# Shaping a minibinder against a DUF2442 protein

The starting design is an 84-residue minibinder that lays one strand alongside a strand of its target and rests a helix against a target helix. The target is a DUF2442 domain-containing protein from Clostridia, and the sequence shown may be a single domain of it.

Target sequence: MVRIKAVIPKEDYMMEVMLDNGSSVSLNMKNRLGTVRFKMLADREFFQKVTTDGSLVLWGDEVEMSLSEVFQLARK

Starting design: PKKIIITRPSGNTLIIPKEVIIPAWDRIKNIVKSGLKLSKDQKKEVKSLLKENSPDYKPFLEDDSEMIIRVYDDDEVYTSILGN

A model of the two together, with the target as the first chain:
Amino acid sequence: MVRIKAVIPKEDYMMEVMLDNGSSVSLNMKNRLGTVRFKMLADREFFQKVTTDGSLVLWGDEVEMSLSEVFQLARK
Amino acid sequence: PKKIIITRPSGNTLIIPKEVIIPAWDRIKNIVKSGLKLSKDQKKEVKSLLKENSPDYKPFLEDDSEMIIRVYDDDEVYTSILGN
């Protein structure tokens, strides 16, 4: 099972999700900041505080995404 | 460096180093090298090879909307349309 090695917030609400197999996904969150689920990320300082436990992308205990969700969000 | 980059118009991007897909690398490269426009069968084969070698990519690859695949083989770059 591939795991999340690092999550790096980038400019303009882009974020890079780096996997432990060397692959990565660049995910554009900008167009999702209007949704109830992700509206808290519109705060730039909060967005930048992203972490990972190796399984999830996490912003505190408020917002989380699984790796499967990262790929699903990236399909557009 | 040897890698595959798949980009959608949204800017969403998947980057796959050769080491992740070694069993399929040469076949994918040869298909993409054949031209910008691929046949339906070639597109299906490339997507299948990517999914088989990294099933976690399946949600990214399942939408048939526009995708551009680029194969970087050191100083050579080959480009094809993978979607639609």
């Amino acid at each position: 099972m591939v795991r999340i090695k690092a999550v790096i917030p980038k400019e303009d609400y882009m974020m890079e999700v780096m996997l432990d197999n060397g692959s990565s996904v660049s995910l554009n969150m900008k167009n999702r900041l209007g949704t109830v689920r992700f509206k808290m990320l519109a705060d730039r300082e909060f967005f930048q505080k992203v972490t990972t436990d190796g399984s999830l992308v996490l912003w505190g205990d408020e917002v989380e995404m699984s790796l499967s969700e990262v790929f699903q969000l990236a399909r557009k | 460096p040897k890698k595959i980059i798949i980009t959608r118009p949204s800017g969403n991007t998947l980057i796959i180093p050769k080491e992740v897909i070694i069993p399929a690398w040469d076949r994918i490269k040869n298909i993409v090298k054949s031209g910008l426009k691929l046949s339906k069968d070639q597109k299906k084969e490339v997507k299948s090879l990517l999914k088989e070698n990294s099933p976690d990519y399946k949600p990214f690859l399942e939408d048939d909307s526009e995708m551009i695949i680029r194969v970087y083989d050191d100083d050579e770059v080959y480009t094809s349309i993978l979607g639609n």

All structures and binding effects here are computed, and none comes from an experiment.

In the binder's second strand, T13 and I15 pair backbone to backbone with target S26 and S24, while N12 hydrogen-bonds to the backbone of target N28 and A74. The binder's third helix gathers Y57, P59 and F60 around target F71. Binder R8, S10 and D63 meet the end of the target chain, around target R75 and K76.

Each mutant is made from and compared with the template, meaning the best design so far. Mutations are always in the binder, and target residues are marked as such.

## 1. D56->E

Does D56->E loosen the binder's hold on the target? No, the predicted hold becomes firmer.

In the third helix, D56 touches only target V2. Glutamate keeps that contact, reaches target F71 and hydrogen-bonds to target N21, although the salt bridge from D63 to target K76 is lost. The extra methylene probably supplies reach that aspartate lacks. This mutant becomes the template.

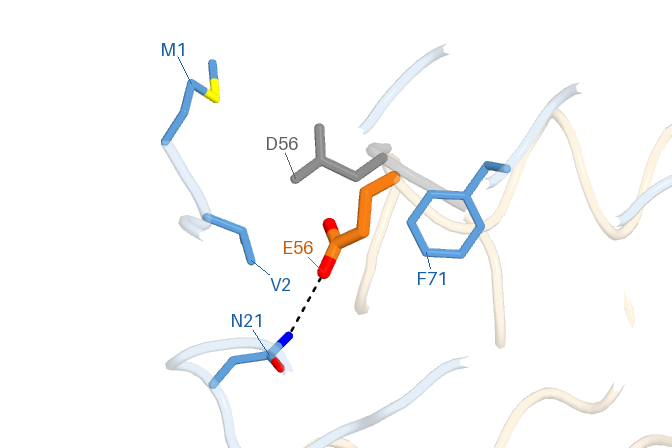
D56->E with target M1, V2, N21 and F71; in close-ups the old side chain is gray, the new one orange and target residues blue. The close-ups each come from a single predicted structure, whose polar contacts are dashed; the discussion ignores those that don't recur across predictions.

## 2. P59->L

What does P59->L do to affinity for the target? It sharply reduces predicted affinity.

P59, in the third helix, sits against target F71 and Q72. The mutant cannot be placed reliably on the target, so its contacts are unknown. The compact proline ring may fit where leucine is too bulky. The template keeps P59.

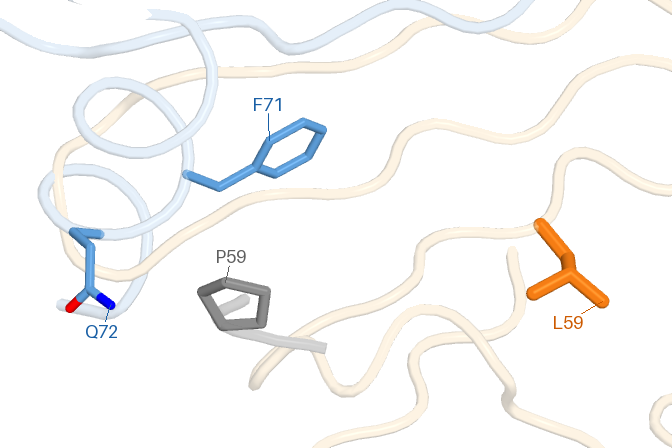
P59->L, laid onto the template's pose, with target F71 and Q72.

## 3. R8->E

Does R8->E make the binder bind better? No, it is predicted to bind far worse.

From the first strand, R8 lies along target R75 and K76 and hydrogen-bonds to the backbone of target R75. Glutamate only grazes target A74 and K76. An acid might seem suited to these basic neighbors, but arginine's length and ability to donate hydrogen bonds appear to matter more. R8 stays.

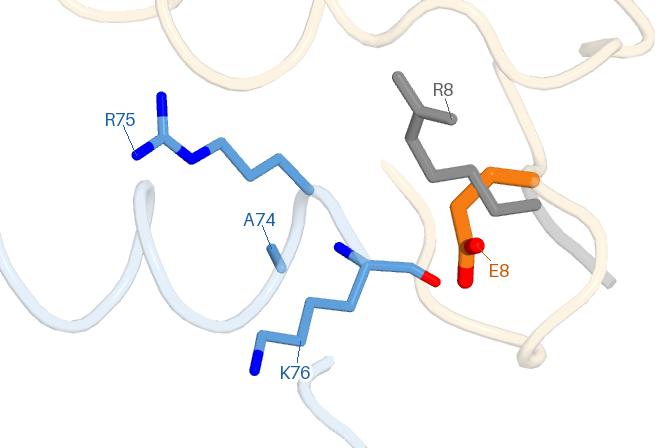
R8->E with target A74, R75 and K76.

## 4. N12->Y

Does N12->Y weaken the hold on the target? Yes, the modelled hold is much weaker.

N12, in the second strand, nestles against target L27 and A74 and hydrogen-bonds to the backbone of target N28 and A74. With tyrosine, no dependable bound arrangement emerges. A large ring probably cannot reproduce the small amide's link between target strand and helix. The mutation is dropped.

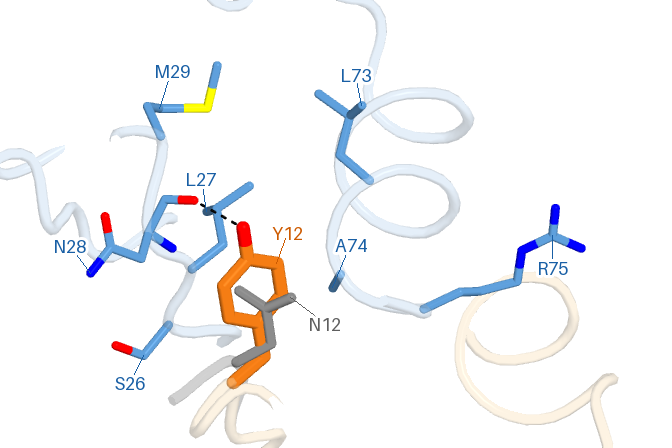
N12->Y with target S26, L27, N28, M29, L73, A74 and R75.

## 5. T13->S

How does T13->S affect affinity? It leaves predicted affinity about the same.

Threonine and serine both pair with target S26 through the backbone of the second strand. That bond does not involve threonine's methyl group, which may be why removing it matters so little. The template keeps T13.

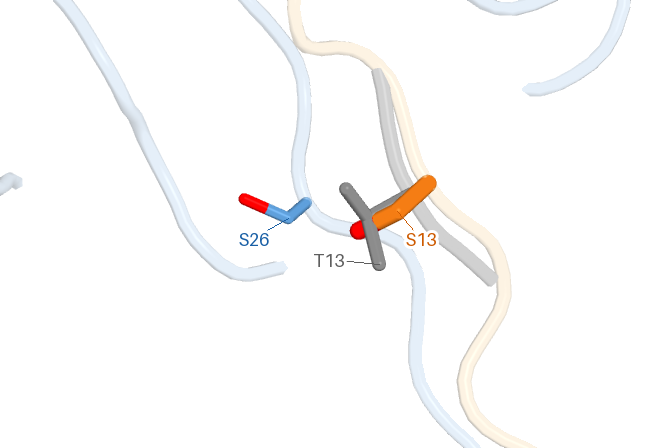
T13->S with target S26.

## 6. N12->M

Does N12->M improve binding? No, computed binding is far worse.

Methionine still touches target A74, but gives up the contact with target L27 and the hydrogen bonds to the backbone of target N28 and A74. A flexible, nonpolar chain seems a poor substitute for an amide that satisfies backbone groups. N12 stays.

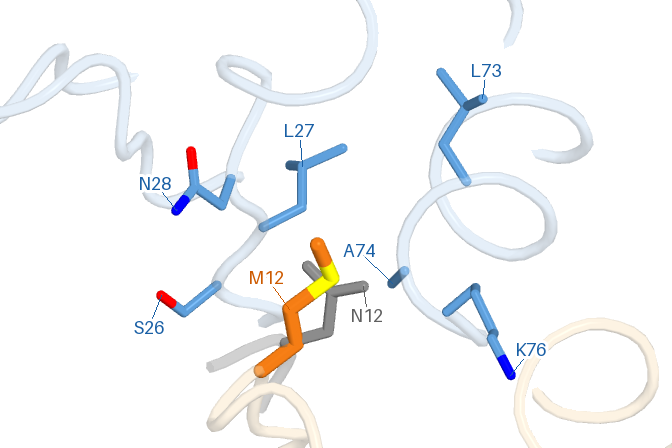
N12->M with target S26, L27, N28, L73, A74 and K76.

## 7. Y57->N

Does Y57->N reduce the binder's grip? Yes, the predicted grip is reduced.

In the third helix, Y57 rests against target S23 and F71 and hydrogen-bonds to that serine. Asparagine keeps only the hydrogen bond. Elsewhere, some contacts form, but E56 loses target F71, P59 loses target Q72 and V20 loses target N21. Thinner packing around target F71 is a plausible cause. The template is unchanged.

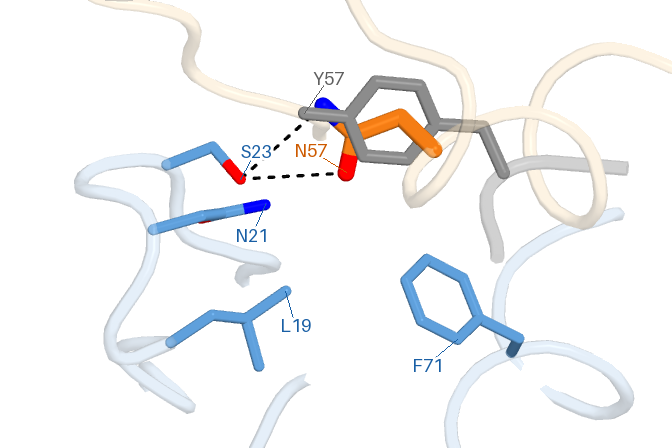
Y57->N with target L19, N21, S23 and F71.

## 8. N12->F

What happens to affinity with N12->F? It is predicted to fall steeply.

Phenylalanine has no side-chain group to replace the hydrogen bonds from N12 to target N28 and A74, and the mutant has no trustworthy position on the target. Tyrosine, methionine and phenylalanine all fare badly, suggesting that this site needs a small polar side chain. N12 is retained.

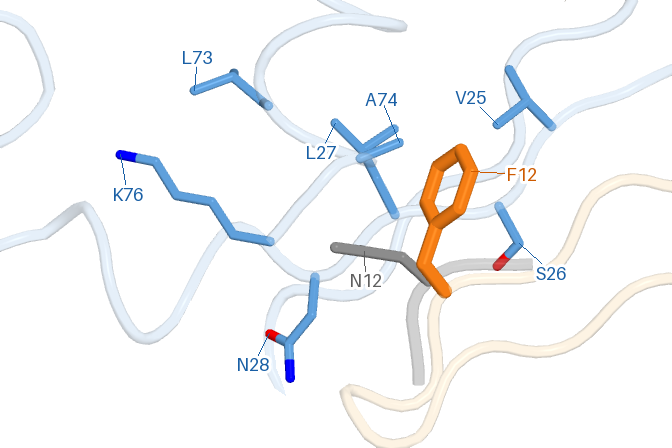
N12->F with target V25, S26, L27, N28, L73, A74 and K76.

## 9. R8->G

Does R8->G strengthen binding? No, the mutant is expected to bind worse.

Glycine merely brushes target R75, losing arginine's hydrogen bond and its packing along target R75 and K76. The penalty is smaller than with glutamate, so an acid here may carry a cost beyond the lost contacts. The template keeps R8.

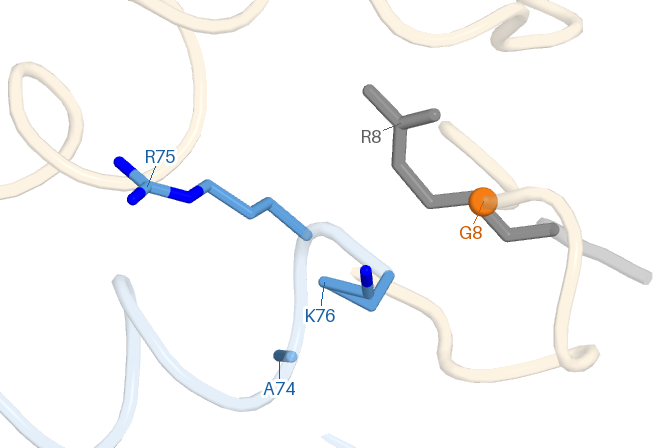
R8->G with target A74, R75 and K76.

## 10. K51->I

Does K51->I loosen the hold on the target? No, the predicted hold becomes much firmer.

Position 51 is in the second helix, where neither residue makes lasting contact with the target. The gains appear elsewhere: P59 forms a backbone hydrogen bond to target R75, and E62 forms a salt bridge with the same arginine. Isoleucine may settle the binder's own packing and so position the third helix, though the contacts do not establish this. The mutation joins D56->E in the template.

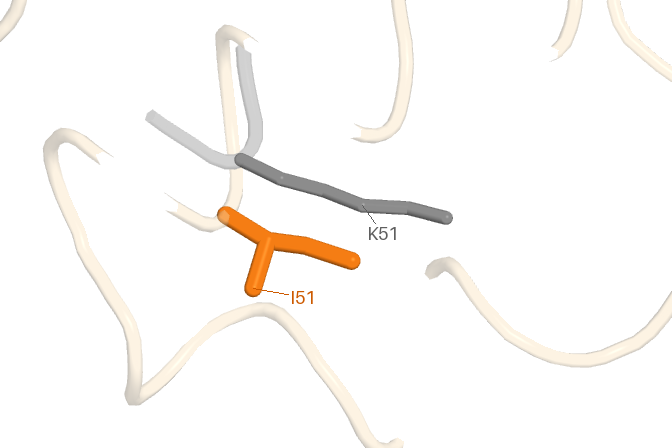
K51->I, with no target residue close enough to be drawn.

## 11. E76->V

What does E76->V do to affinity? It lowers computed affinity.

This position in the binder's fourth strand has no persistent target contact before or after the mutation. F60 gains target V25 and loses target R75, an exchange that does not clearly explain the decline. E76 stays.

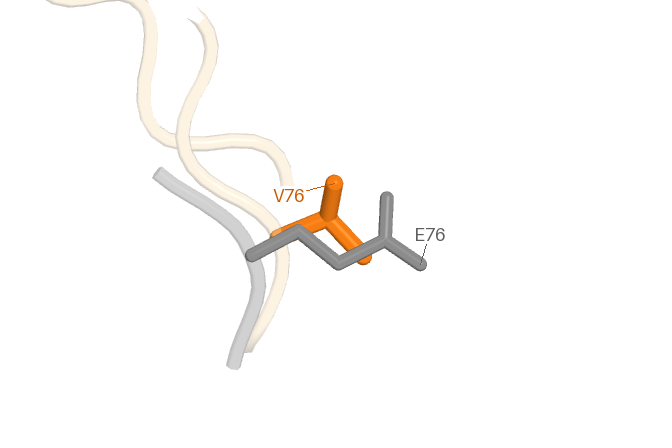
E76->V, with no target residue near enough to show.

## 12. E56->D

Does E56->D make the binder bind better? No, modelled binding is worse.

Returning to aspartate keeps the contact with target V2 but removes the contact with target F71 and the hydrogen bond to target N21. Since the charge is unchanged, length again looks like the useful property, now with I51 present. The template keeps E56.

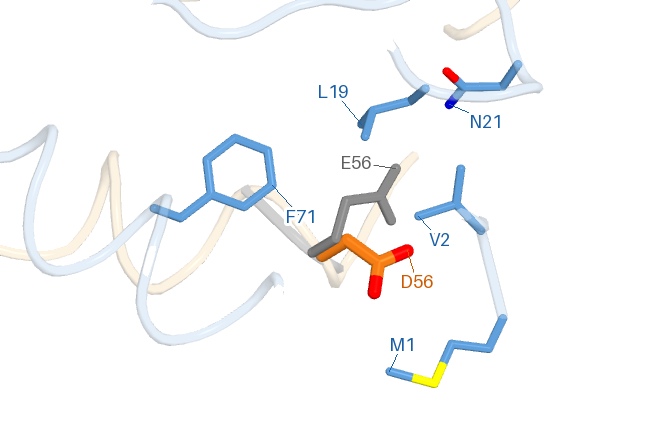
E56->D with target M1, V2, L19, N21 and F71.

## 13. D63->Y

Does D63->Y weaken the binder's grip? Yes, the predicted grip is far weaker.

In the loop after the third helix, both residues lie against target R75. With tyrosine, however, P59 loses its hydrogen bond to that arginine, F60 loses touch with it, and Y57 loses its packing against target S23. New contacts from R8 to target K76 and S10 to target N28 do not compensate. A small acid probably suits this basic patch better than a bulky ring. D63 stays.

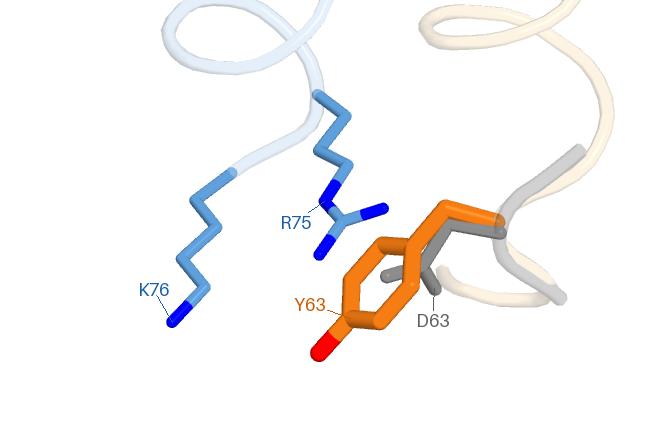
D63->Y with target R75 and K76.

## 14. I15->F

How does I15->F change affinity? Predicted affinity stays about level.

The second strand's backbone pairing with target S24 survives, and the ring adds packing against that serine. D63 regains its salt bridge with target K76, while P59 loses its hydrogen bond to target R75. These changes may roughly cancel. The template keeps I15.

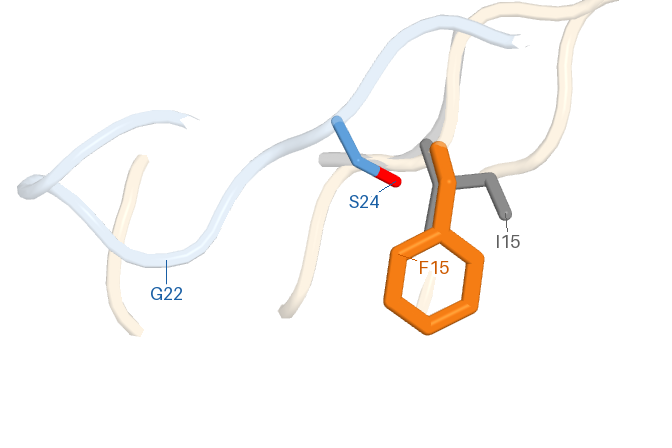
I15->F with target G22 and S24.

## 15. R8->M

Does R8->M improve binding? No, predicted binding goes down.

Methionine lies along target R75 as arginine does, but cannot donate the hydrogen bond to its backbone. Together with glutamate and glycine, it suggests that arginine's positively charged tip contributes something that length alone does not. R8 is retained.

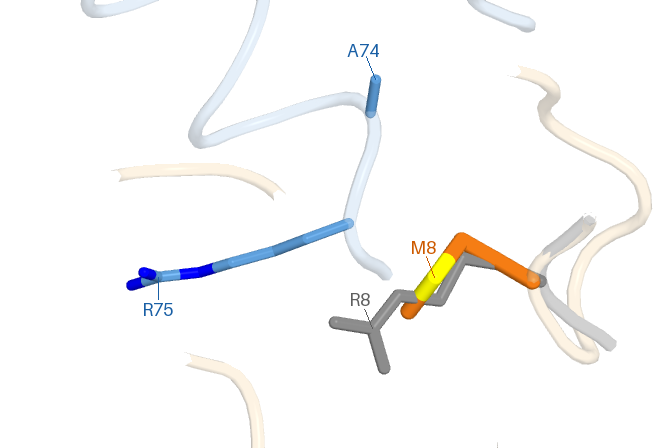
R8->M with target A74 and R75.

## 16. Y57->T

Does Y57->T reduce the hold on the target? No, the computed hold becomes firmer.

Threonine stays against target F71 and gives up target S23. Elsewhere, S10 loses its hydrogen bond to target K76 and F60 loses target R75, so the contacts alone do not explain the gain. In an earlier template, asparagine kept the bond to target S23, lost target F71 and did worse, hinting that the nonpolar contact matters more. The mutation enters the template alongside K51->I and D56->E.

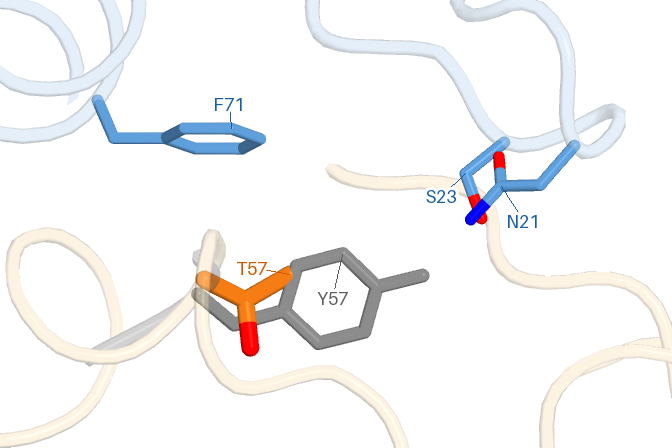
Y57->T with target N21, S23 and F71.

## 17. I16->K

What does I16->K do to affinity? It greatly reduces predicted affinity.

Both residues only skim target S23, but contacts loosen along the second strand. N12 loses its packing against target S26, T13 loses a hydrogen bond to it, and P17 loses target S23, although S10 regains its bond to target K76. Isoleucine's branched, nonpolar side chain may support the strand in a way lysine cannot. I16 stays.

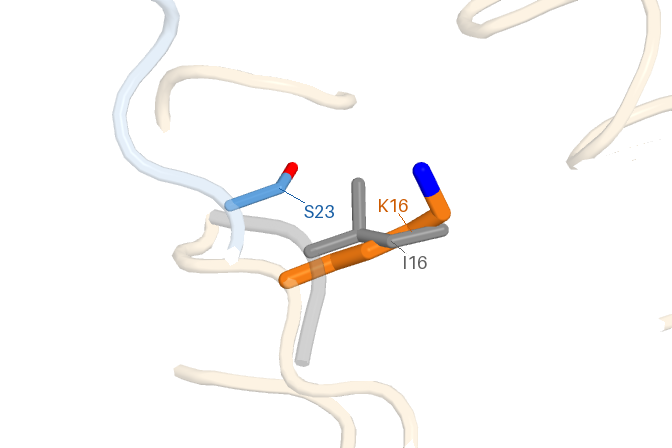
I16->K with target S23.

## 18. F60->G

Does F60->G make binding stronger? No, binding is expected to weaken.

From the third helix, F60 covers target V25, F71 and A74, a nonpolar patch spanning strand and helix. Glycine makes only glancing contact with target F71 and R75. S10 and N12 gain hydrogen bonds, but contacts with target S26 thin out and E62 loses its salt bridge. Uncovering the patch is the likely cost, and glycine may also destabilize the helix. F60 stays.

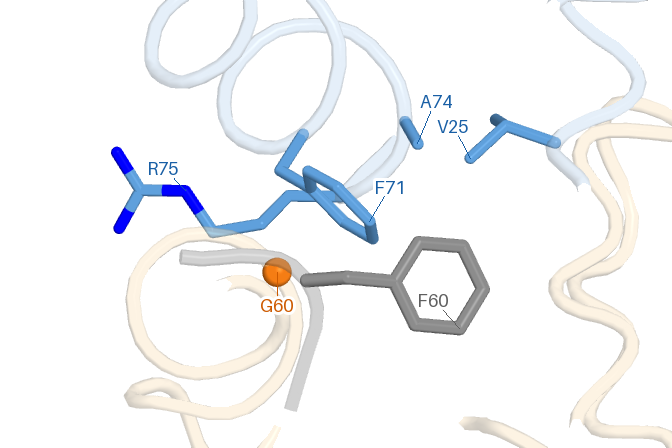
F60->G with target V25, F71, A74 and R75.

## 19. P17->L

Does P17->L loosen the binder's hold? Yes, the modelled hold is far weaker.

P17, in the second strand, fits against target G22 and S23. Leucine keeps only target G22, and new hydrogen bonds from S10 and T13 do not make up the difference. Proline's compact shape and constrained backbone may both help the strand fit. The mutation is not kept.

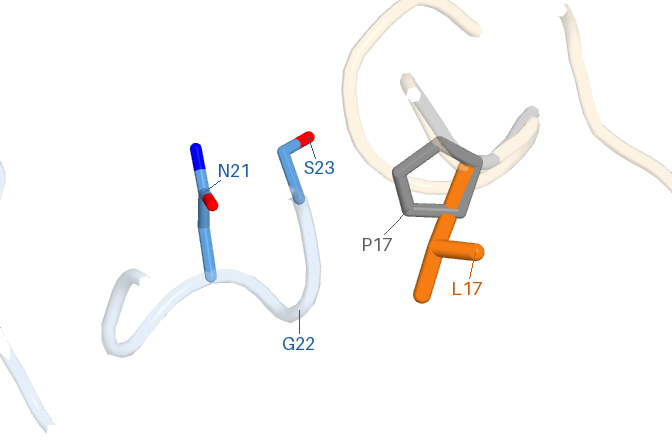
P17->L with target N21, G22 and S23.

## The resulting design

The best design is mutant 16, which carries K51->I, D56->E and Y57->T. It is predicted to bind far better than the starting design, and its interface is modelled with confidence.

Final sequence: PKKIIITRPSGNTLIIPKEVIIPAWDRIKNIVKSGLKLSKDQKKEVKSLLIENSPETKPFLEDDSEMIIRVYDDDEVYTSILGN

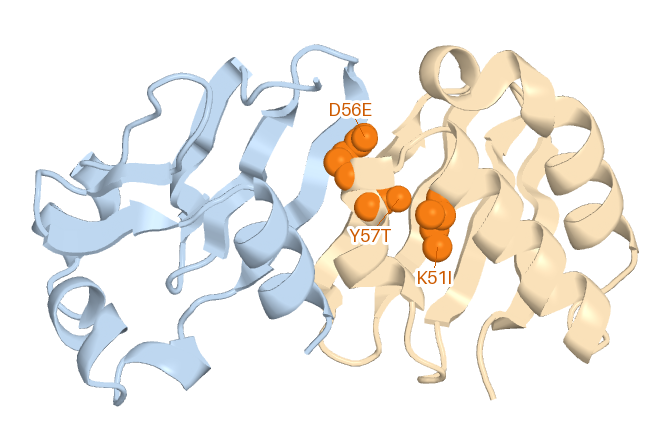
The whole final complex, with the target pale blue, the binder pale orange and the side chains that differ from the start as orange spheres.

## What this target wants from a binder

The predictions favor a binder strand paired with target S24 and S26. That pairing uses the backbone, and it tolerates serine at binder position 13 or phenylalanine at 15. The neighboring positions appear stricter: a small amide at 12 to reach the backbone of target N28 and A74, a nonpolar isoleucine at 16, and proline at 17.

Around target F71, the favored binder helix has glutamate at 56, long enough to reach target N21, threonine at 57, compact proline at 59 and an aromatic ring at 60. Target R75 is best met by binder arginine at 8 and acids at 62 and 63. Away from the interface, isoleucine is preferred to lysine at binder position 51, and glutamate to valine at 76.

The predictions argue against bulky replacements at binder positions 12, 17, 59 and 63, lysine at 16, aspartate at 56, asparagine at 57 and removal of the ring at 60. They also disfavor replacing R8, especially with glutamate, however inviting the nearby positive charges on the target may look.